The starting design is a 79-residue minibinder modelled against a bacterial restriction endonuclease subunit S.

Target sequence: MFYGKGYPVKKIGDVIEKKIDRVAKIFEKSDEIQYLDISSIDNSSKMVTGLTPYVLKDAPSRAQYVLKQGDIMYSTVRPNLQNIAVNPYSDDNVVGSTGFCVLRCTGVTTGYMWGVINSVPFTESMINQASGANYPAVTDKVVHAYEIPIPPLEEQAAYEQLVNQSDKSKFTALRCSTLNMEGISRRKSAAFWH

Starting binder sequence: MRIYRLTIDLIIPMGGDPNRVLIITNRLEVREDEIEETVQQVASTLNAEAERVGDNKFIARSKDDLDRIVAILTAEELN

Folding the sequences together gives this model.
């Protein structure tokens, strides 16, 4: 009872765009695209650092998702590495790898979702659900099934503002600072709440 | 002057279970003499009132529901 009655809970899949268009729907094979894959992301800054141009017919087979500005790219492979970024480009020809779970928010703000997917509970849940010995991974279905609270938009904006405020000494509005509890040697117990 | 790491645990309650929450944690570095001001600024952003509950620990409660803890803030000295 210390935290109130609680907000409605929805799965991530219920607050994002259901379907991301693929290149075959939008482009001809002779069209130029700009490819965004995991090598495009600096995971320490969680920023897109550049794109690789292709004529679509020559692009890697994974170059499939037609991205929009503000789309979150969550790499489903090795979730402990947190290879996550937001597409900053408004260009119509930015194409994302199928190695990403693309989160285009419709029922929450992008900043709130960013805070969620960078949170320790989310990351630990993905690590615990990952399969594969050498290259642990989750599916998009696992990401979409994760339950989150849906606060009012005003509170989502407050959370987003605090995230941006904590980054003032270094950089940018969409960055979220998250605690990796494994690196701090804190006890993981009910005392965390006190 | 001494520098502290202010850890801000944002507590977002989930319906169904009274203790089910999502925690989003943020950190920033503040000077010792800025801790109180920074805590009050965070509380204001959350529409909350902050209260010191330990040497370097604060609880922010919603002005709309004084039984609701919206954040826990902890300051730890760096060096």
């Amino acid at each position: 009872m210390f935290y109130g009655k609680g907000y409605p809970v929805k799965k991530i899949g219920d607050v994002i765009e259901k379907k991301i268009d693929r290149v075959a729907k939008i482009f001809e094979k002779s069209d130029e695209i700009q490819y965004l894959d995991i090598s495009s992301i600096d995971n320490s800054s969680k920023m897109v650092t550049g794109l690789t141009p292709y004529v679509l017919k020559d692009a890697p087979s994974r170059a499939q998702y037609v991205l929009k500005q503000g789309d979150i790219m969550y790499s489903t492979v090795r979730p402990n590495l947190q290879n996550i970024a937001v597409n900053p480009y408004s260009d119509d020809n930015v194409v994302g790898s199928t190695g990403f779970c693309v989160l285009r928010c419709t029922g929450v703000t992008t900043g709130y979702m960013w805070g969620v997917i960078n949170s320790v509970p989310f990351t630990e849940s993905m690590i615990n659900q990952a399969s594969g010995a050498n290259y642990p991974a989750v599916t998009d279905k696992v990401v979409h099934a994760y339950e989150i609270p849906i606060p009012p938009l005003e509170e989502q904006a407050a959370y987003e503002q605090l995230v941006n405020q904590s980054d003032k000494s270094k950089f940018t509005a969409l960055r979220c600072s998250t605690l990796n509890m494994e690196g701090i040697s804190r006890r993981k117990s009910a005392a965390f709440w006190h | 002057m001494r520098i502290y790491r202010l850890t801000i645990d944002l507590i977002i309650p989930m319906g169904g279970d009274p203790n089910r929450v999502l925690i989003i944690t943020n950190r920033l570095e503040v000077r010792e003499d800025e801790i109180e001001e920074t805590v009050q600024q965070v509380a204001s952003t959350l529409n909350a009132e902050a209260e010191r509950v330990g040497d370097n620990k604060f609880i922010a409660r919603s002005k709309d529901d004084l039984d609701r803890i919206v954040a826990i803030l902890t300051a730890e000295e760096l060096n």

The binder's first two strands lie across the target's N-terminal loop, the segment from E147 to P149, and nearby helices. Its first helix rests against target A158, Q161 and L162, while a later loop reaches target Y3, Y7 and E155. All structures and binding outcomes here come from computation, not measurement.

Each candidate makes two mutations in the parent sequence, the best binder up to that point.

## Candidate 1: L22Y and Q41H

Q: L22, on strand 2, nestles against target V116, P121 and P149; Q41, on helix 1, has no lasting contact. Which ranks higher, the L22Y/Q41H candidate or the parent sequence?

A: The parent is predicted to bind far more strongly. Y22 hydrogen-bonds to target S119 and Y146, and H41 to target Q165, but the binder moves, losing position 22's contact with target V116 and R20's salt bridge to target E147. The new hydrogen bonds apparently cannot repay a disturbed fit.

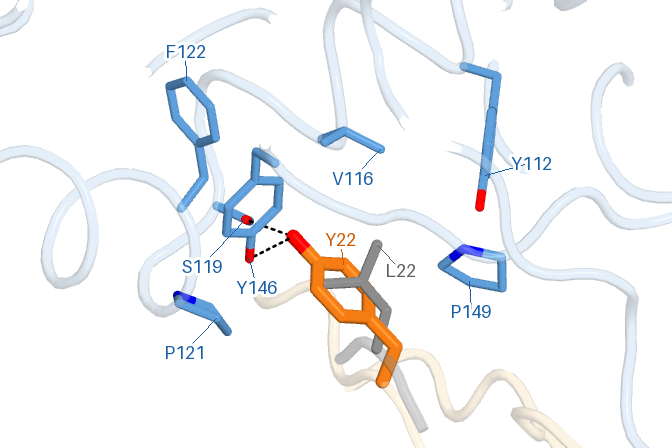
L22Y, with the old side chain gray, the new one orange, and target residues including V116, S119, P121 and Y146 blue. The close-ups each come from a single predicted structure, whose polar contacts are dashed; the text goes by what most predictions agree on, which may be fewer bonds.

## Candidate 2: I24H and K57G

Q: I24, on strand 2, lies against target G115 and V116; K57, on strand 4, grazes target H194. Do I24H and K57G cost affinity?

A: Yes, predicted affinity falls sharply, and no reliable bound arrangement emerges. Polar histidine may suit that nonpolar patch poorly, and glycine may loosen its strand.

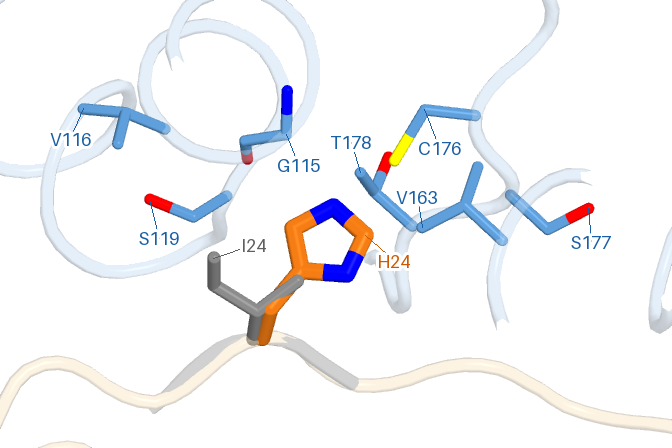
I24H overlaid on the parent's pose, near target G115, V116 and S119.

## Candidate 3: L10F and I24T

Q: L10, on strand 1, contacts target Y159 and L162, and I24 covers target G115 and V116. Which binds more tightly, the L10F/I24T candidate or the parent?

A: The parent, by a wide predicted margin. F10 keeps the same partners, but T24 meets target S119 instead as the binder repositions. Threonine may be too small and polar, though phenylalanine's bulk could also contribute.

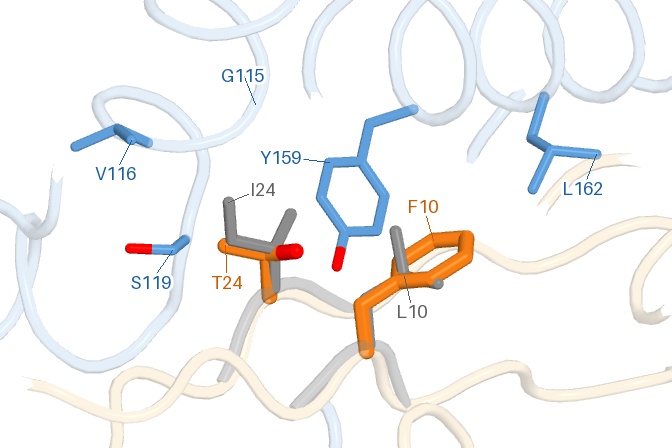
I24T and L10F near target G115, V116, S119, Y159 and L162, with the old binder overlaid on the new pose.

## Candidate 4: R27N and R68L

Q: R27, on strand 2, touches target L179 near the like-charged target R186. Loop residue R68 leans on target Y3 and Y7, hydrogen-bonds to Y7 and pairs with target E155. What do R27N and R68L do to affinity?

A: They greatly lower predicted affinity. N27 only brushes target S166, L68 holds nothing, and binder I11, P13 and V21 leave target Y3. Leucine cannot supply arginine's charge or hydrogen bond, which plausibly anchor this region.

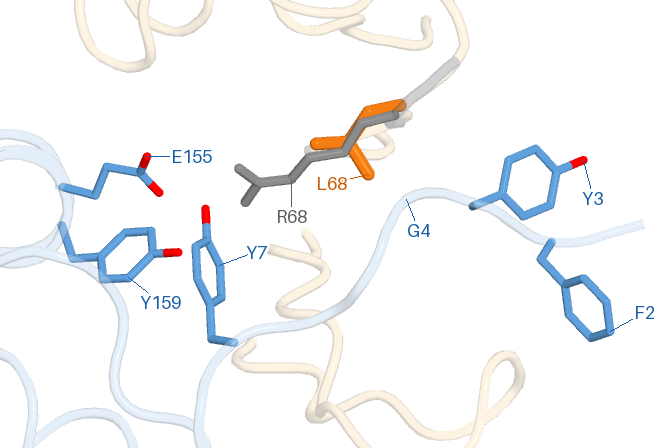
R68L beside target Y3, Y7 and E155.

## Candidate 5: I24Q and T25Y

Q: I24 rests on target G115 and V116, while its neighbour T25 has no regular partner. How do I24Q and T25Y alter the interaction?

A: The modelled interaction is much diminished. Y25 reaches target G115 and V163, Q24 merely skims target N118 and S119, and binder G15 loses its backbone hydrogen bond to target Y7. Histidine, threonine and glutamine at 24 all accompany large losses, suggesting a need for nonpolar character, although none is tested alone.

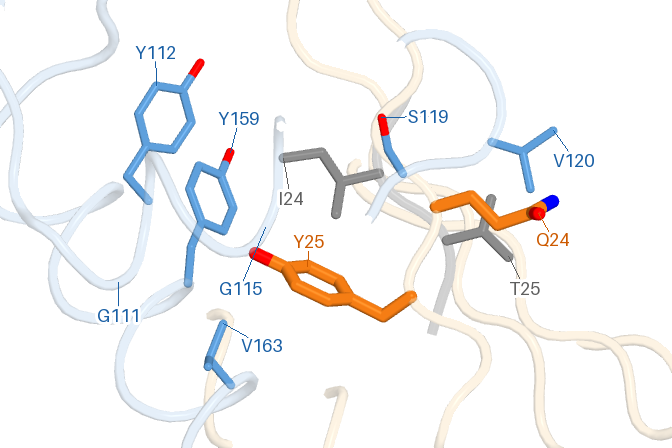
I24Q and T25Y near target G115, S119 and V163.

## Candidate 6: P13I and E76D

Q: P13, on strand 1, fits against target Y3, G6 and Y7, bonding backbone to backbone with Y7; E76, on strand 5, is unengaged. Does the P13I/E76D candidate or the parent rank higher?

A: The parent appears far stronger in the prediction. I13 retains the backbone bond and D76 stays unengaged, but binder I11, V21 and R68 lose target Y3 as contacts move toward target F2. Proline's compact ring may help seat this loop.

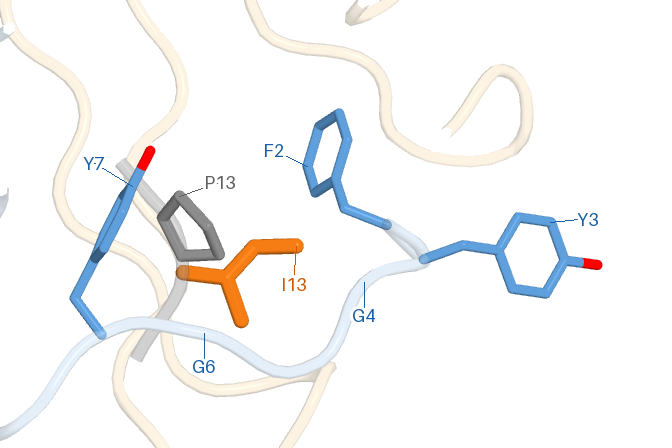
P13I beside target F2, Y3, G6 and Y7.

## Candidate 7: T7V and T45I

Q: T7, on strand 1, grazes target R186; T45, on helix 1, contacts target A158, Q161 and L162. If we make T7V and T45I, do we lose affinity?

A: No, we gain predicted affinity, and both mutations enter the parent sequence. The binder resettles, with V7 free of the target and I45 keeping threonine's partners. Isoleucine probably suits the nonpolar target A158 and L162 better, while valine could help the binder's own strand.

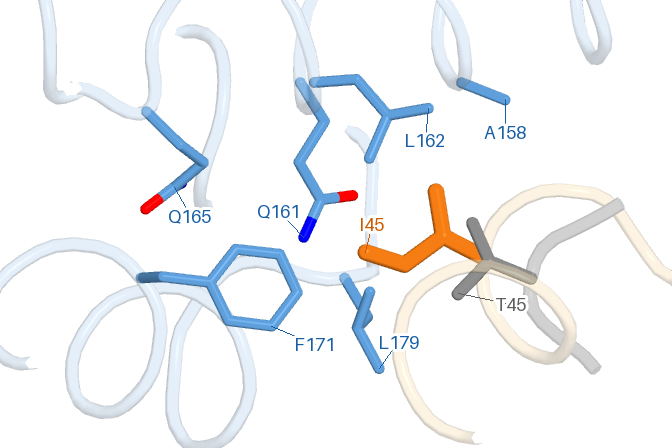
T45I against target A158, Q161 and L162.

## Candidate 8: I12R and R68Y

Q: I12, on strand 1, sits among target Y7, Y112, P149 and Y159; R68 engages target Y3, G4, Y7 and E155. Is the I12R/R68Y candidate or the parent the tighter binder?

A: The parent is expected to be much tighter. The candidate finds no dependable placement, perhaps because it both pushes a charge into a ring-lined pocket and removes a salt bridge.

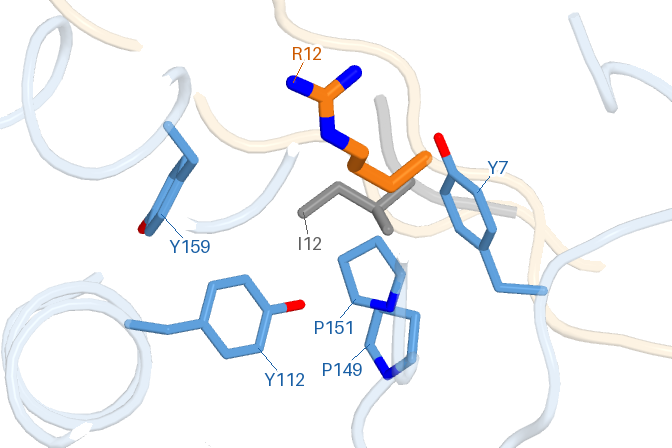
I12R among target Y7, Y112, P149 and Y159.

## Candidate 9: I12T and L28I

Q: I12 occupies that pocket of target tyrosines and proline, and L28, on strand 2, brushes target Q165 and S166. What is the effect of I12T and L28I?

A: Computed affinity drops steeply. T12 hydrogen-bonds to target Y159 but loses target Y112, I28 settles on target S166, and the binder shifts. Together with I12R, this suggests the pocket prefers hydrocarbon to polar groups.

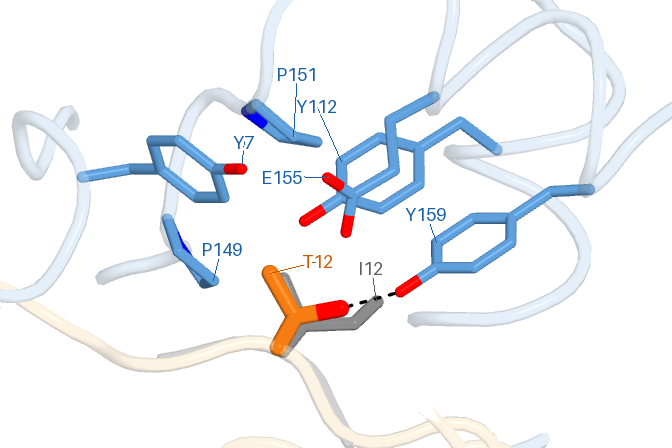
I12T near target Y7, Y112, P149 and Y159, with the old binder superimposed on the new pose.

## Candidate 10: G16I and I69V

Q: Both positions lie in loops. G16 has no stable contact, while I69 touches target F2 and Y3 and shares a backbone hydrogen bond with F2. How do G16I and I69V change binding?

A: Predicted binding weakens. I16 skims target G4, V69 trades its partners for target W193, and several binder residues release target Y3. Shortening residue 69 or stiffening the glycine loop could each unseat the target's N-terminus.

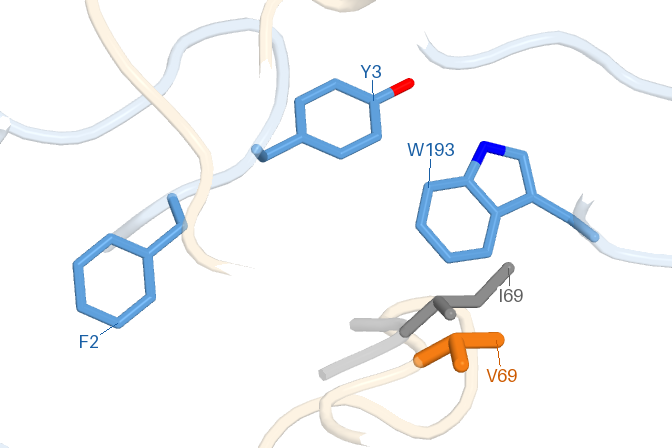
I69V with target F2, Y3 and W193.

## Candidate 11: I3E and D64K

Q: Neither I3, on strand 1, nor loop residue D64 consistently touches the target. How does the I3E/D64K candidate rank against the parent?

A: The candidate is predicted to be stronger and becomes the parent sequence. K64 forms a salt bridge with target E154, E3 makes no contact, and binder N26 gains a hydrogen bond to target L162's backbone. Reversing the charge near an acidic residue is the likeliest explanation, though I3E may contribute.

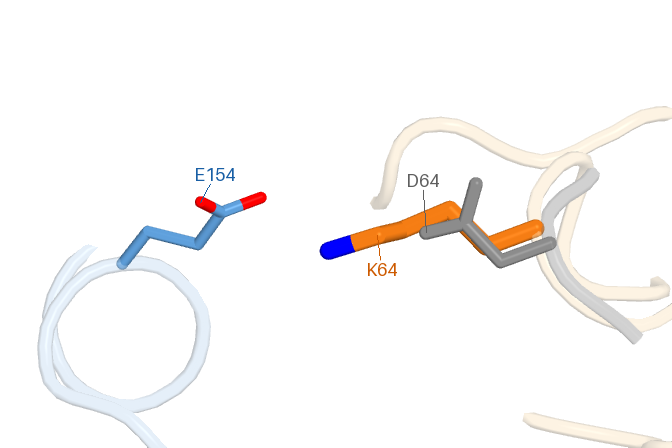
D64K beside target E154.

## Candidate 12: R20I and I23L

Q: Loop residue R20 pairs with target E147, and I23, on strand 2, lightly meets target S119 and P121. Do we lose affinity with R20I and I23L?

A: Yes, the predicted loss is large. I20 has no partner, L23 lies on target S177 and L179, and binder M14 loses target E147 and I148. The salt bridge may have held this edge in place.

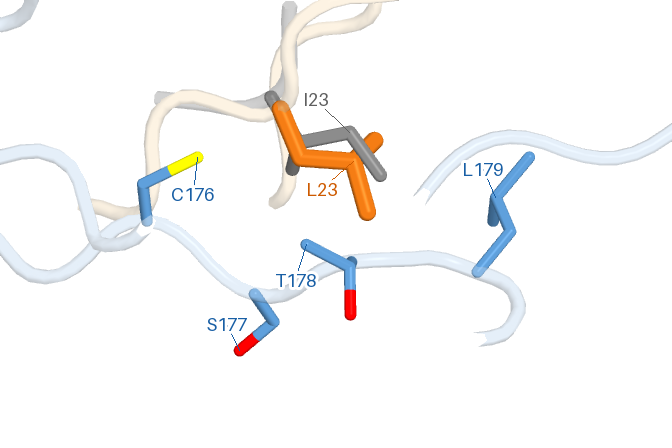
I23L near target S177 and L179, with the old binder overlaid on the new pose.

## Candidate 13: V42Y and D67F

Q: V42, on helix 1, contacts target L162; loop residue D67 grazes target M1 and F2. Which binds more tightly, the V42Y/D67F candidate or the parent?

A: The parent does, by far, in the model. Y42 still meets target L162, F67 only brushes the target's N-terminus, and binder N26 loses its hydrogen bond. Crowding is possible, but these modest contact changes do not explain so large a drop.

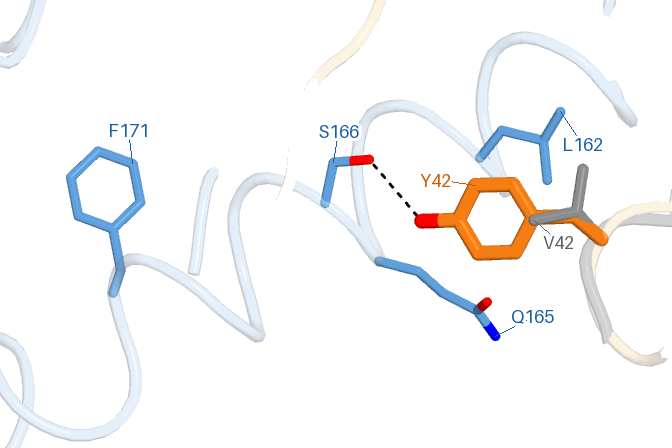
V42Y near target L162, Q165 and F171.

## Candidate 14: M14Y and R68N

Q: Loop residue M14 spans target V9, E147, I148 and P149, and R68 links target Y7 and E155. What do M14Y and R68N do to affinity?

A: They lower computed affinity. Y14 keeps methionine's partners and adds a hydrogen bond to target E147's backbone. N68 bonds only to target G4's backbone, and binder I69 loses target F2 and Y3. Short, neutral asparagine is the more likely cause.

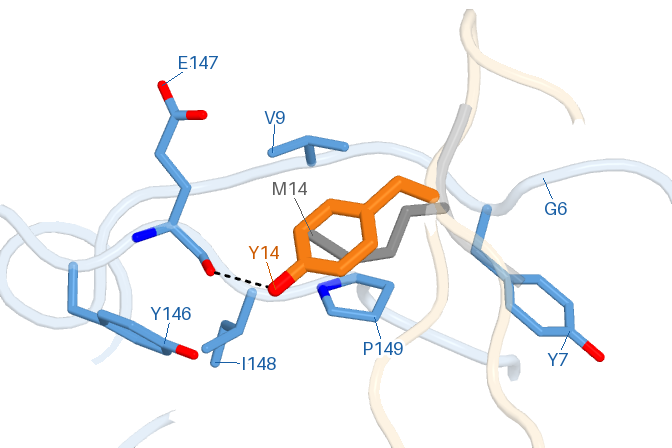
M14Y against target V9, E147, I148 and P149, with the old binder superimposed on the new pose.

## Candidate 15: K64L and R68K

Q: K64 and R68 form salt bridges with target E154 and E155, respectively. How do K64L and R68K alter the interaction?

A: The predicted interaction is diminished. L64 makes no contact; K68 keeps the hydrogen bond to target Y7 but misses target E155. Losing both bridges probably matters, and lysine seems unable to match arginine's reach.

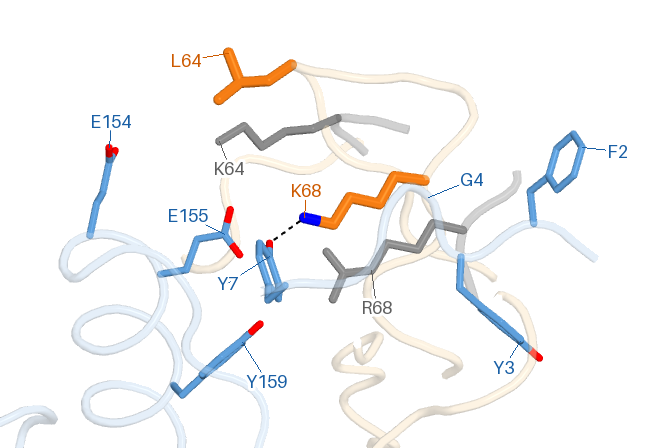
R68K and K64L near target Y7, E154 and E155.

## Candidate 16: E34Q and T38E

Q: E34 and T38, on helix 1, have no persistent target partners. Which ranks higher, the E34Q/T38E candidate or the parent?

A: The parent is predicted to bind more strongly. The binder moves, yet neither new residue engages the target, so the contacts leave this result unexplained.

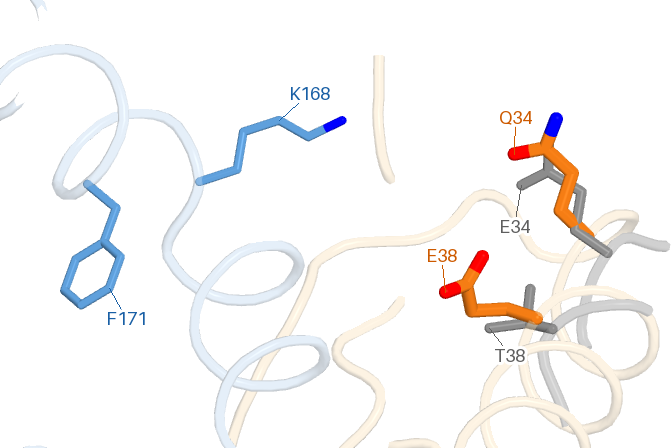
T38E and E34Q with target K168 and F171.

## Candidate 17: Q41Y and L46Q

Q: On helix 1, Q41 is unengaged and L46 presses against target Y159 and L162. Do Q41Y and L46Q cost affinity?

A: Yes, expected affinity falls heavily, with no trustworthy bound arrangement. Glutamine at 46 may spoil a hydrophobic cluster, though both candidates placing a ring at 41 also fare poorly.

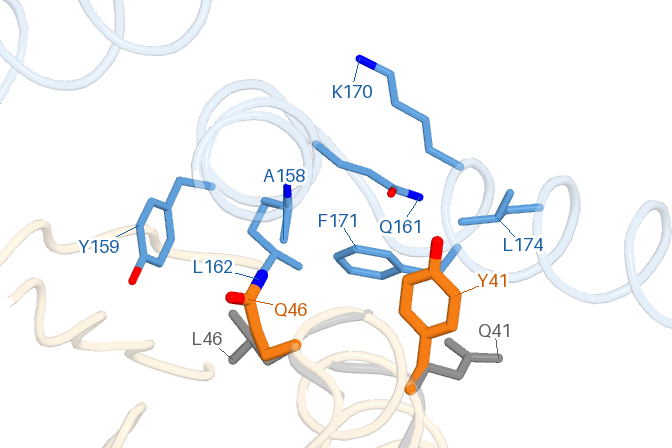
L46Q and Q41Y overlaid on the parent's pose, near target Y159, L162 and F171.

## Candidate 18: N26V and R27K

Q: On strand 2, N26 hydrogen-bonds to the target backbone at L162 and Q165, while R27 now has no lasting contact. Is the N26V/R27K candidate or the parent the tighter binder?

A: The candidate is predicted to bind more tightly, and both mutations are kept. V26 fits against target L162, V163 and S166, and K27 grazes S166. Nonpolar packing may be worth more here than asparagine's hydrogen bonds, although the two mutations are not separated.

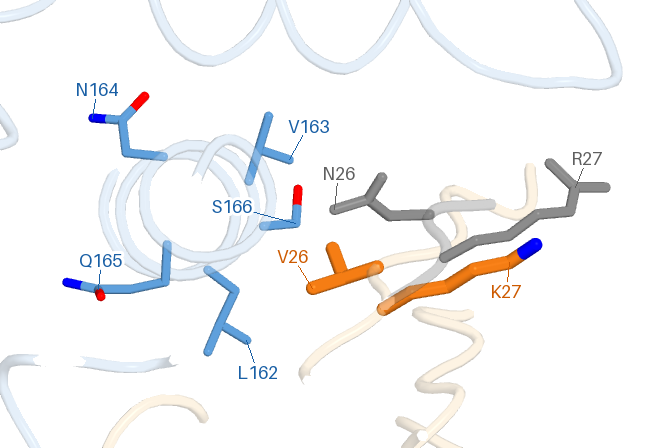
N26V and R27K near target L162, V163 and S166.

## What the predictions favor

Candidate 18 is the best overall, carrying I3E, T7V, N26V, R27K, T45I and D64K. It has a confidently modelled interface and is predicted to bind far better than the starting design.

Final binder sequence: MREYRLVIDLIIPMGGDPNRVLIITVKLEVREDEIEETVQQVASILNAEAERVGDNKFIARSKKDLDRIVAILTAEELN

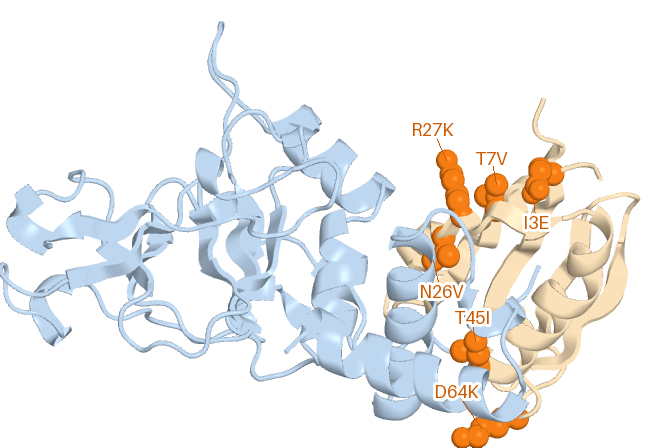
The final complex, with the target pale blue, the binder pale orange and side chains changed from the start as orange spheres.

Because mutations come in pairs, preferences at single positions are inferences. The predictions favor an aliphatic centre: binder I12 in the pocket of target Y7, Y112, P149 and Y159, with binder L22 and I24 covering target V116. Target L162 anchors another nonpolar cluster, surrounded by binder L10, V26, V42, I45 and L46.

At the edges, they favor positive side chains facing acids: binder R20 with target E147, K64 with target E154, and arginine specifically at 68 with target E155. Binder P13, G15 and I69 hold the target's N-terminal loop through backbone hydrogen bonds, while binder M14 covers target V9 and E147 to P149.

The predictions argue against polar residues at binder positions 12, 24 and 46, aromatic bulk at 22 or 42, and changes that release target Y3 or break the salt bridges. An added hydrogen bond appears to be worth little when it disturbs the surrounding fit.